Designing a nanobody against a plant dynein light chain

The target was a dynein light chain from the rosids, a group of flowering plants, and the sequence used may be just one domain of it. The modelled binding site was a mostly helical surface with loops at its edge.

Target sequence: MSGGRRRSFCGTHVDLGDVFAINGVKVVSADMPPFMQIHAVDCARKTFDSMEKFTSKTLALTLKKEFDGVYGPAWHCIVGTSFGSFVTHSVGGFLYFSMDQKLYILLFKTTVQKAD

Starting nanobody, 117 residues: QVQLAESGGGLVQPGGSLRLSCSASGGADRIKYMGWYRQAPGKQRELVASILLIGSGRTNYADSVKGRFTISRDNVEKRVYLEMNNLKPEDTAVYYCNALDRDNNYWGQGTQVTVSS

Co-folded model of the target and the binder:
Amino acid sequence: MSGGRRRSFCGTHVDLGDVFAINGVKVVSADMPPFMQIHAVDCARKTFDSMEKFTSKTLALTLKKEFDGVYGPAWHCIVGTSFGSFVTHSVGGFLYFSMDQKLYILLFKTTVQKAD
Amino acid sequence: QVQLAESGGGLVQPGGSLRLSCSASGGADRIKYMGWYRQAPGKQRELVASILLIGSGRTNYADSVKGRFTISRDNVEKRVYLEMNNLKPEDTAVYYCNALDRDNNYWGQGTQVTVSS
Repeated sequence: MSGGRRRSFCGTHVDLGDVFAINGVKVVSADMPPFMQIHAVDCARKTFDSMEKFTSKTLALTLKKEFDGVYGPAWHCIVGTSFGSFVTHSVGGFLYFSMDQKLYILLFKTTVQKAD
Repeated sequence: QVQLAESGGGLVQPGGSLRLSCSASGGADRIKYMGWYRQAPGKQRELVASILLIGSGRTNYADSVKGRFTISRDNVEKRVYLEMNNLKPEDTAVYYCNALDRDNNYWGQGTQVTVSS
């Protein structure tokens, strides 16, 4: 029988929806390994919740520094309620998500080219 | 290939406690995230608790278990625990260990928890 939820094949898919929902997050677009998406969402939620006074700059800086430290540079982060964006990013280094249905967070990686 | 093994399930009275254990073998050093899910009869599998094994070791809990359940990890081995306190009949379910490495998703076979007088 090839239908319904009795198929064991559901175990091969990563269902991130529960983790995102707990954090008040909806992922809009991603090119990023699931564990890194969880990391970003958790970092954003905990950073936001720890602020007495919210600033987009502090959230963006915290995310960028966390990802640079753990995964290596160069990460970039933009936080706002309304913005247009178009970026070129490294493979596996792109996440765009909303938090609390109003704050949008763009996190992406580029290569670093050192001057000689 | 990573293999996950759960243990610690059983029958317990309401208000009691259990400790679940999940161990990972066959590439455990690559695991970046581990979590506990549960599935009660007639319901969909749901997240209970999770722990990120990279960075600061951040945890998440479902609202229904906050303050009662604690997820933790073994500092030496890729093993996670779920300490379940003040258990209620609605916690009755099969509990599954889940793990992620960079590319793959792994599930254990499950351990039964039954909370009944």

The site offered nonpolar side chains, including V14, P34, F35 and I38, alongside polar ones such as N23, H39, D42, K46 and E66. The nanobody met it with its three binding loops, CDR1 to CDR3, and part of its framework. Residues are numbered sequentially along each chain, not by an antibody scheme.

All structures and binding effects were computed predictions, not measurements. A script made each candidate by replacing nanobody residues in the baseline, the best design up to that point.

1. The first candidate combined Y33M and N105Q. In CDR1, Y33 had rested against target I38, while N105 in CDR3 had touched target V14 and hydrogen-bonded to the backbone of H13. Think of the pair as a large downgrade to predicted binding. The nanobody could not be placed reliably, so there were no new contacts to inspect and neither replacement could be singled out. The starting design remained the baseline.

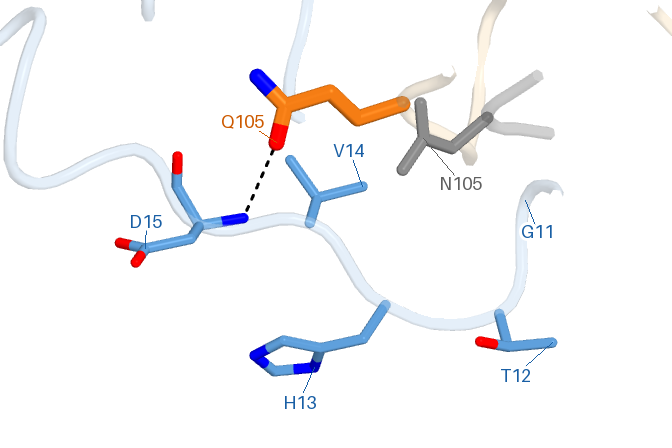
N105Q near target T12, H13 and V14, with the old side chain in gray, the new one in orange and target residues in blue. These views use one predicted model apiece and draw its polar contacts as dashes; some don't hold up in repeat predictions, and the text doesn't count them.

2. L100F put an aromatic ring in place of a CDR3 leucine that had nestled against target V14 and P34. Introduced into the baseline, it produced a large predicted loss in binding and was dropped. No trustworthy binding arrangement emerged. Both side chains are hydrophobic, so the trouble may have been the greater bulk and rigid shape of the ring.

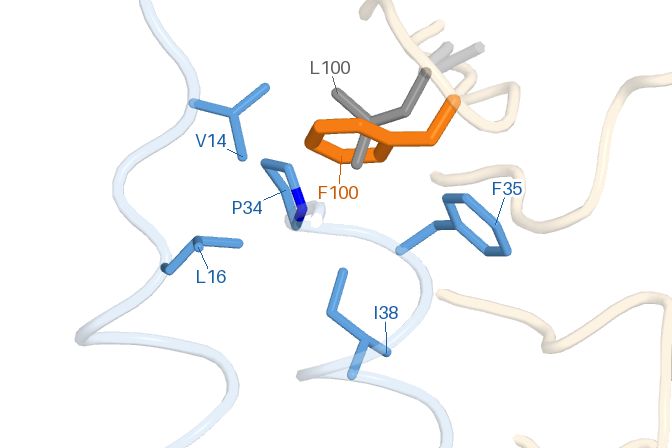
L100F beside target V14, P34, F35 and I38.

3. L52V and G55L both altered CDR2, where L52 had leaned on target H39 and G55 had grazed target V70. When they went in, what we saw was much looser predicted binding, and the baseline stayed. The modelled complex was too uncertain to read. Valine may have lacked reach, or leucine may have crowded a loop that relied on glycine's flexibility.

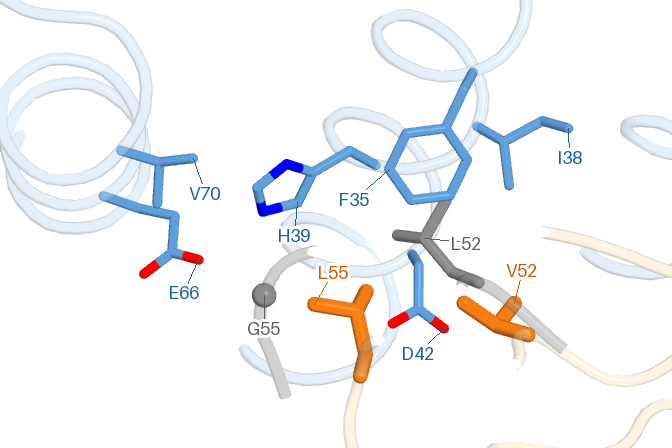
L52V and G55L with target I38, H39, E66 and V70.

4. G55M and L100I replaced the glycine skimming target V70 and the leucine against target V14 and P34. This pair was best thought of as a steep downgrade in modelled binding, and it was discarded. Again the nanobody found no dependable placement. Either the added bulk at 55 or isoleucine's different branching at 100 could have been responsible.

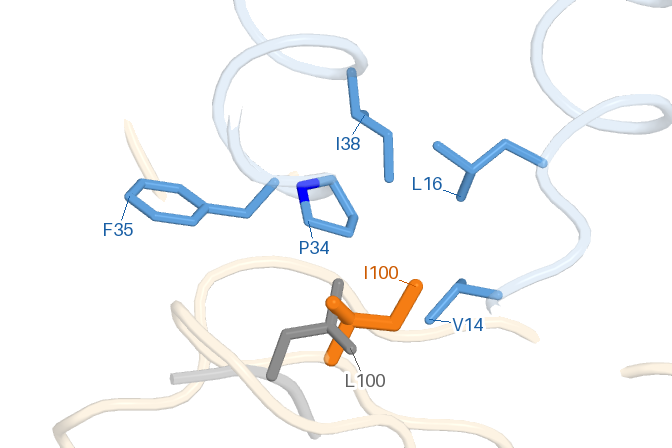
L100I beside target V14, P34, F35 and I38.

5. D101S swapped a CDR3 aspartate, which had only brushed target F35, for a small, uncharged serine. Added to the starting design, it produced a predicted gain in binding and became the new baseline. Serine made equally little contact. Elsewhere, nanobody I54 traded target V70 for H39, nanobody R58 gained a hydrogen bond to target N23, and nanobody T59 lost its backbone bond to target K46. The local contacts did not explain the gain, which may have been indirect.

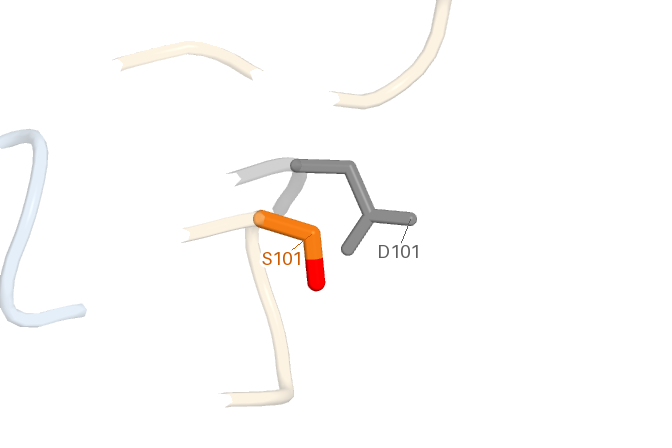
D101S, with no target residue close enough to be drawn.

6. R58Y and R102D removed two arginines. R58 in CDR2 had formed a salt bridge with target D42 and a hydrogen bond with N23, while R102 in CDR3 had lain against target P33 and F35. With both introduced, we saw tighter computed binding, and both were carried forward. Y58 spread across target H39, D42, C43 and K46, and D102 kept the contact with F35. Nanobody S56 also gained hydrogen bonds to target E66, and nanobody L52 reached target I38. A broad ring may have suited that helix better than a salt bridge, but the shift in charge could also have mattered, and the two replacements were not separated.

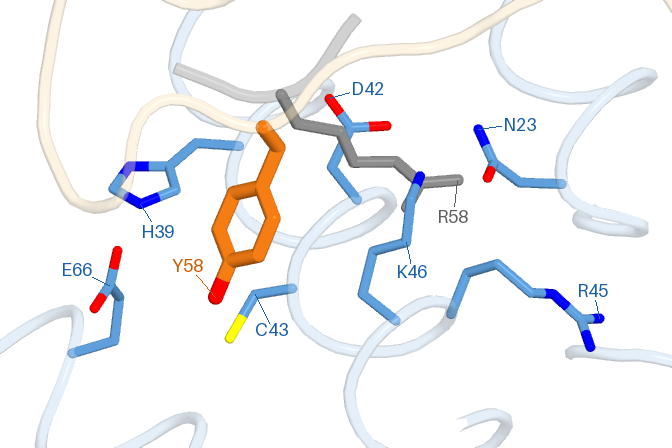
R58Y among target N23, H39, D42, C43 and K46.

7. N105W placed tryptophan where asparagine had touched target V14 and hydrogen-bonded to the backbone of T12 and H13. Think of it as a predicted downgrade to binding, which left the baseline as it was. W105 contacted target V14 and I38, but the asparagine's hydrogen bonds disappeared, as did the backbone bond from nanobody framework residue L47 to target D18. Making room for the large ring may have disturbed how the nanobody sat.

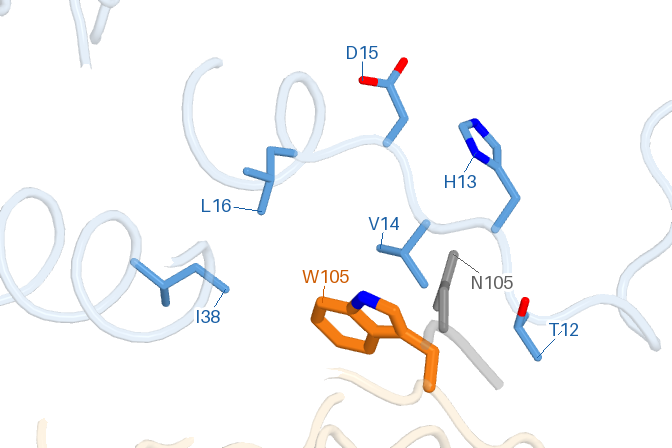
N105W near target T12, H13, V14 and I38.

8. L52G removed the side chain that had pressed on target I38 and H39, and D102T replaced the aspartate against target F35. Brought into the baseline, they produced a heavy loss in modelled binding and were rejected. T102 still met F35, but G52 had no lasting contact. New hydrogen bonds from nanobody Y33 and Y37 to the target did not compensate. The missing leucine packing was the likelier cause, though it was not tested alone.

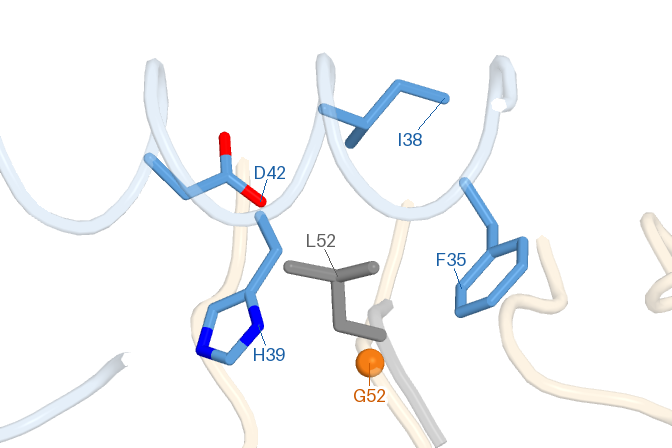
L52G with target F35, I38, H39 and D42.

9. L52M and S56Q changed the leucine on target I38 and H39 and the serine that had bonded to target E66 through both backbone and side chain. On introducing them, we saw roughly steady predicted binding, so the baseline was retained. M52 preserved both of leucine's contacts, and Q56 kept a hydrogen bond to E66, though not the backbone one. Methionine, flexible and similar in size, appeared able to do leucine's job.

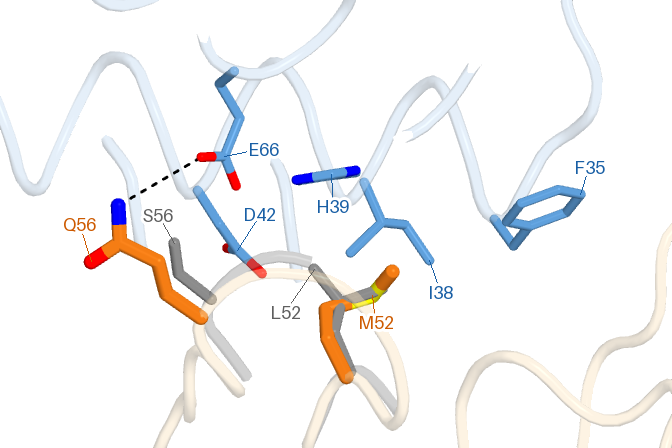
L52M and S56Q with target I38, H39 and E66.

10. Y33F took the hydroxyl off the tyrosine on target I38, while L52I reshaped the side chain on target I38 and H39. Together they amounted to a downgrade in expected binding and were set aside. Both new residues kept the same partners, but nanobody L47 lost its backbone bond to target D18. Isoleucine branches closer to the backbone than leucine and may have nudged the fit, although the missing hydroxyl could also have contributed.

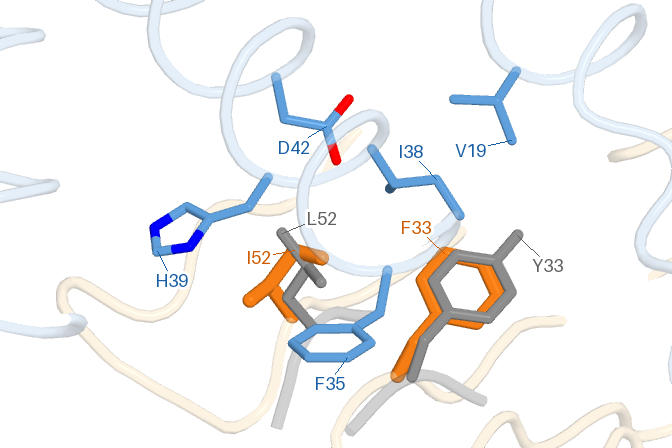
L52I and Y33F with target V19, I38, H39 and D42.

11. Y33S shrank the residue on target I38, and D102F enlarged the one on target F35. Introduced into the baseline, they produced little net change in predicted binding and were not kept. S33 only skimmed target F35 and I38, F102 covered target P33 and F35, and nanobody S56 lost its bonds to target E66. Extra packing at 102 may have offset the reduced packing at 33, or neither may have mattered much.

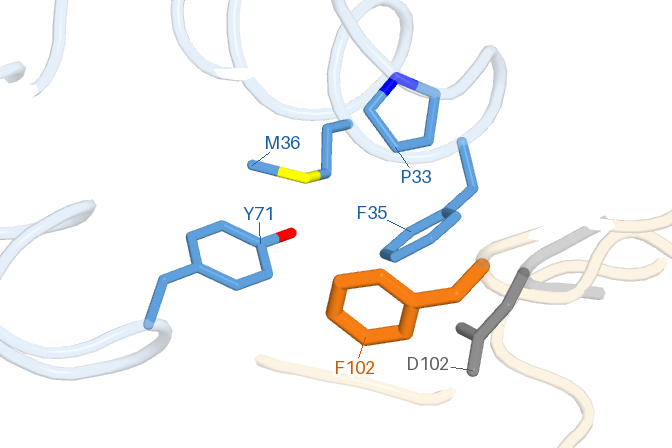
D102F beside target P33, F35, M36 and Y71.

12. Y33F came next with G55S. Y33 had rested on target I38, and G55 had sat at the fringe of target H39, E66 and V70. When the pair went in, we saw looser modelled binding, and the baseline held. F33 touched target V19 as well as I38, and S55 hydrogen-bonded to E66 while its neighbour S56 let go. Every candidate so far with Y33F or without G55 had fared poorly, so either replacement could have been the cause.

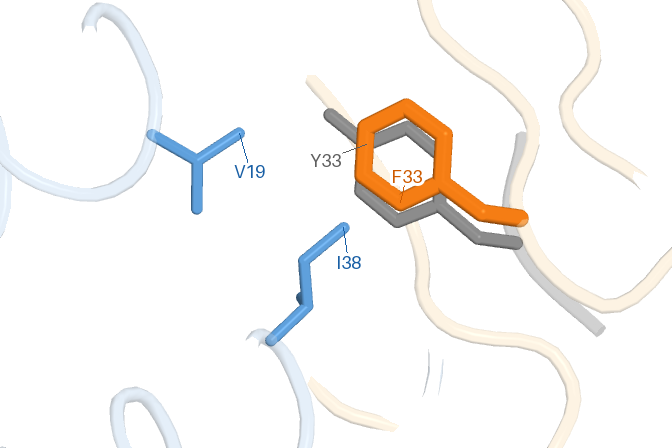
Y33F next to target V19 and I38.

13. T59V replaced a CDR2 threonine whose backbone bond to target K46 was present again in the baseline, and D102E lengthened the acidic residue on target F35. Think of these as about neutral for predicted binding; neither was adopted. Both contacts survived. That made chemical sense, since valine offers the same backbone groups as threonine, and glutamate keeps aspartate's charge.

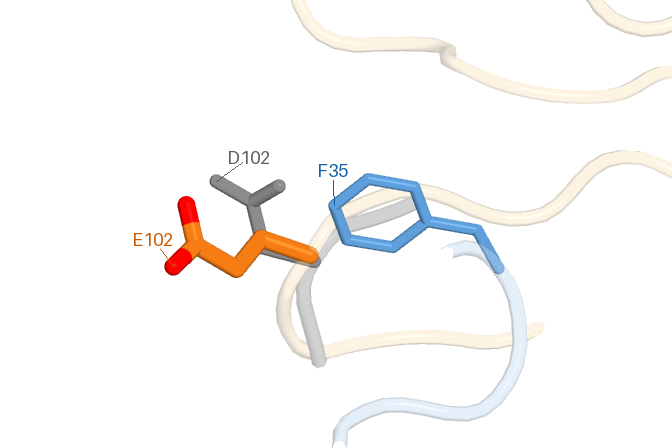
D102E next to target F35.

14. L52N made the residue on target I38 and H39 polar, and N105S shortened the one engaging target T12, H13 and V14. Placed in the baseline, they produced a computed loss in binding and were dropped. N52 exchanged its packing for a hydrogen bond to target D42, while S105 made no consistent contact. A polar bond, which must compete with water, may have been a poor substitute for leucine's packing, but this pair alone could not establish that.

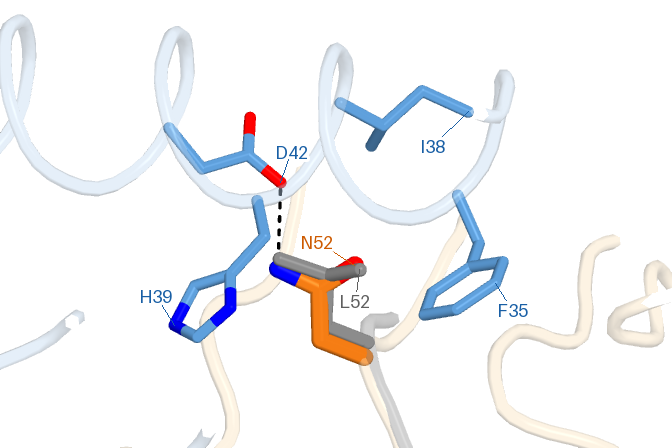
L52N with target F35, I38, H39 and D42.

15. N105S was then tried alone, replacing the asparagine that had touched target V14 and bonded to the backbone of T12 and H13. What we saw was essentially steady predicted binding, with no change of baseline. Serine lay against V14 without those hydrogen bonds, suggesting they were dispensable. The result also pointed to L52N as the source of the previous candidate's loss.

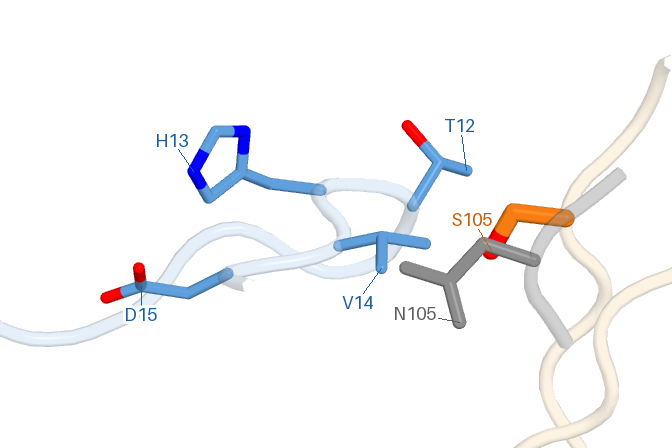
N105S near target T12, H13, V14 and D15.

16. L52I and S56Y altered the leucine against target I38 and H39 and the serine bonded to target E66. The combination counted as a downgrade to modelled binding and was left behind. I52 kept leucine's partners, while Y56 held E66 only through its backbone. The bond from nanobody L47 to target D18 vanished, as in candidate 10. That repetition cast suspicion on isoleucine's shape, although L52I had a companion replacement both times.

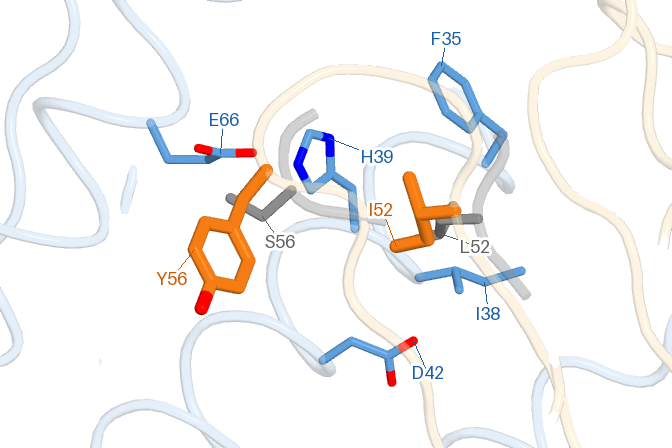
L52I and S56Y with target I38, H39, D42 and E66.

17. I54V trimmed a CDR2 isoleucine that had contacted target F35 and Y71, and N105S again replaced the asparagine at target T12, H13 and V14. Introduced together, they produced a predicted gain in binding and formed the new baseline. V54 retained only F35, S105 just grazed V14, and nanobody S56 lost its bonds to target E66. Because N105S alone had been neutral, the gain probably came from I54V or from the pairing. The thinner contacts did not explain it, though valine may have fitted with less strain.

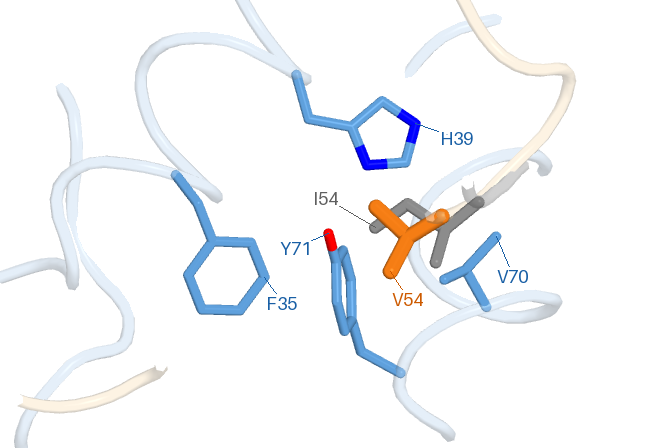
I54V among target F35, H39, V70 and Y71.

18. L100G stripped away the side chain that had sat against target V14, P34 and F35. Once it was introduced, we saw far looser predicted binding, and the baseline stood. G100 had no stable contact, and the nanobody shifted, with its Y33 moving from target I38 to F35 and its L47 losing target D18. The leucine had probably anchored CDR3 in this nonpolar patch and helped orient the whole binder.

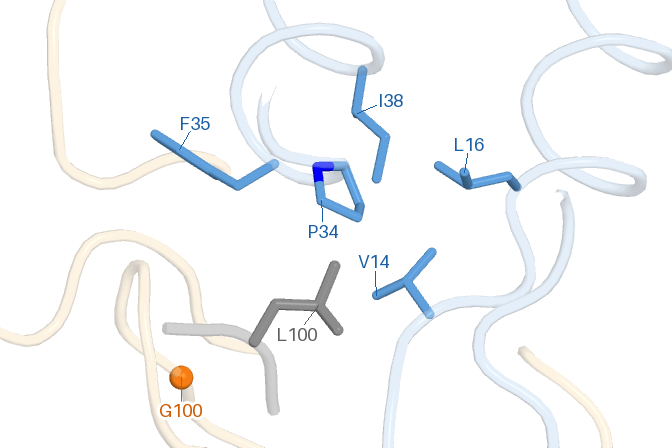
L100G beside target V14, P34, F35 and I38.

The best design overall was candidate 17, which carried I54V, R58Y, D101S, R102D and N105S. Its predicted binding was far better than that of the starting nanobody, and its interface was modelled with confidence.

Final nanobody: QVQLAESGGGLVQPGGSLRLSCSASGGADRIKYMGWYRQAPGKQRELVASILLVGSGYTNYADSVKGRFTISRDNVEKRVYLEMNNLKPEDTAVYYCNALSDDNSYWGQGTQVTVSS

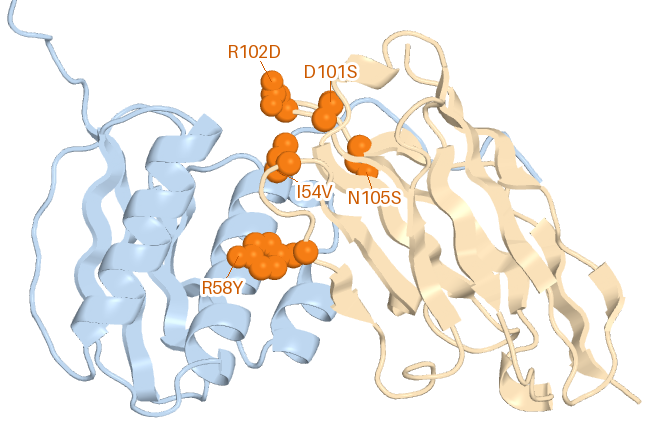
The whole final complex, with the target in pale blue, the nanobody in pale orange and the side chains that differ from the start as orange spheres.

The predictions favored a binder with well-fitted, medium-sized hydrophobic side chains at two places: L100 against target V14, P34 and F35, and L52 against target I38, H39 and D42. Methionine also appeared acceptable at 52. Around these, nanobody K32, V54 and D102 contacted target F35, and nanobody Y33 covered target I38. Tyrosine at 58, lying along the target helix from H39 to K46, was favored together with aspartate at 102. Hydrogen bonds completed the interface, running from nanobody L47 to target D18, from nanobody T59 to target K46, and from nanobody N60 to target N23 and D42.

At the edges, the models favored small residues: serine at 101, and valine at 54 paired with serine at 105. Position 102 seemed to tolerate varied chemistry, and hydrogen bonds to target E66 looked optional. The predictions argued against glycine or phenylalanine at 100, asparagine at 52 and tryptophan at 105. With less certainty, because the replacements came in pairs, they also argued against isoleucine at 100, against glycine, valine or isoleucine at 52, against Y33F or the combination of Y33M and N105Q, and against giving G55 a side chain.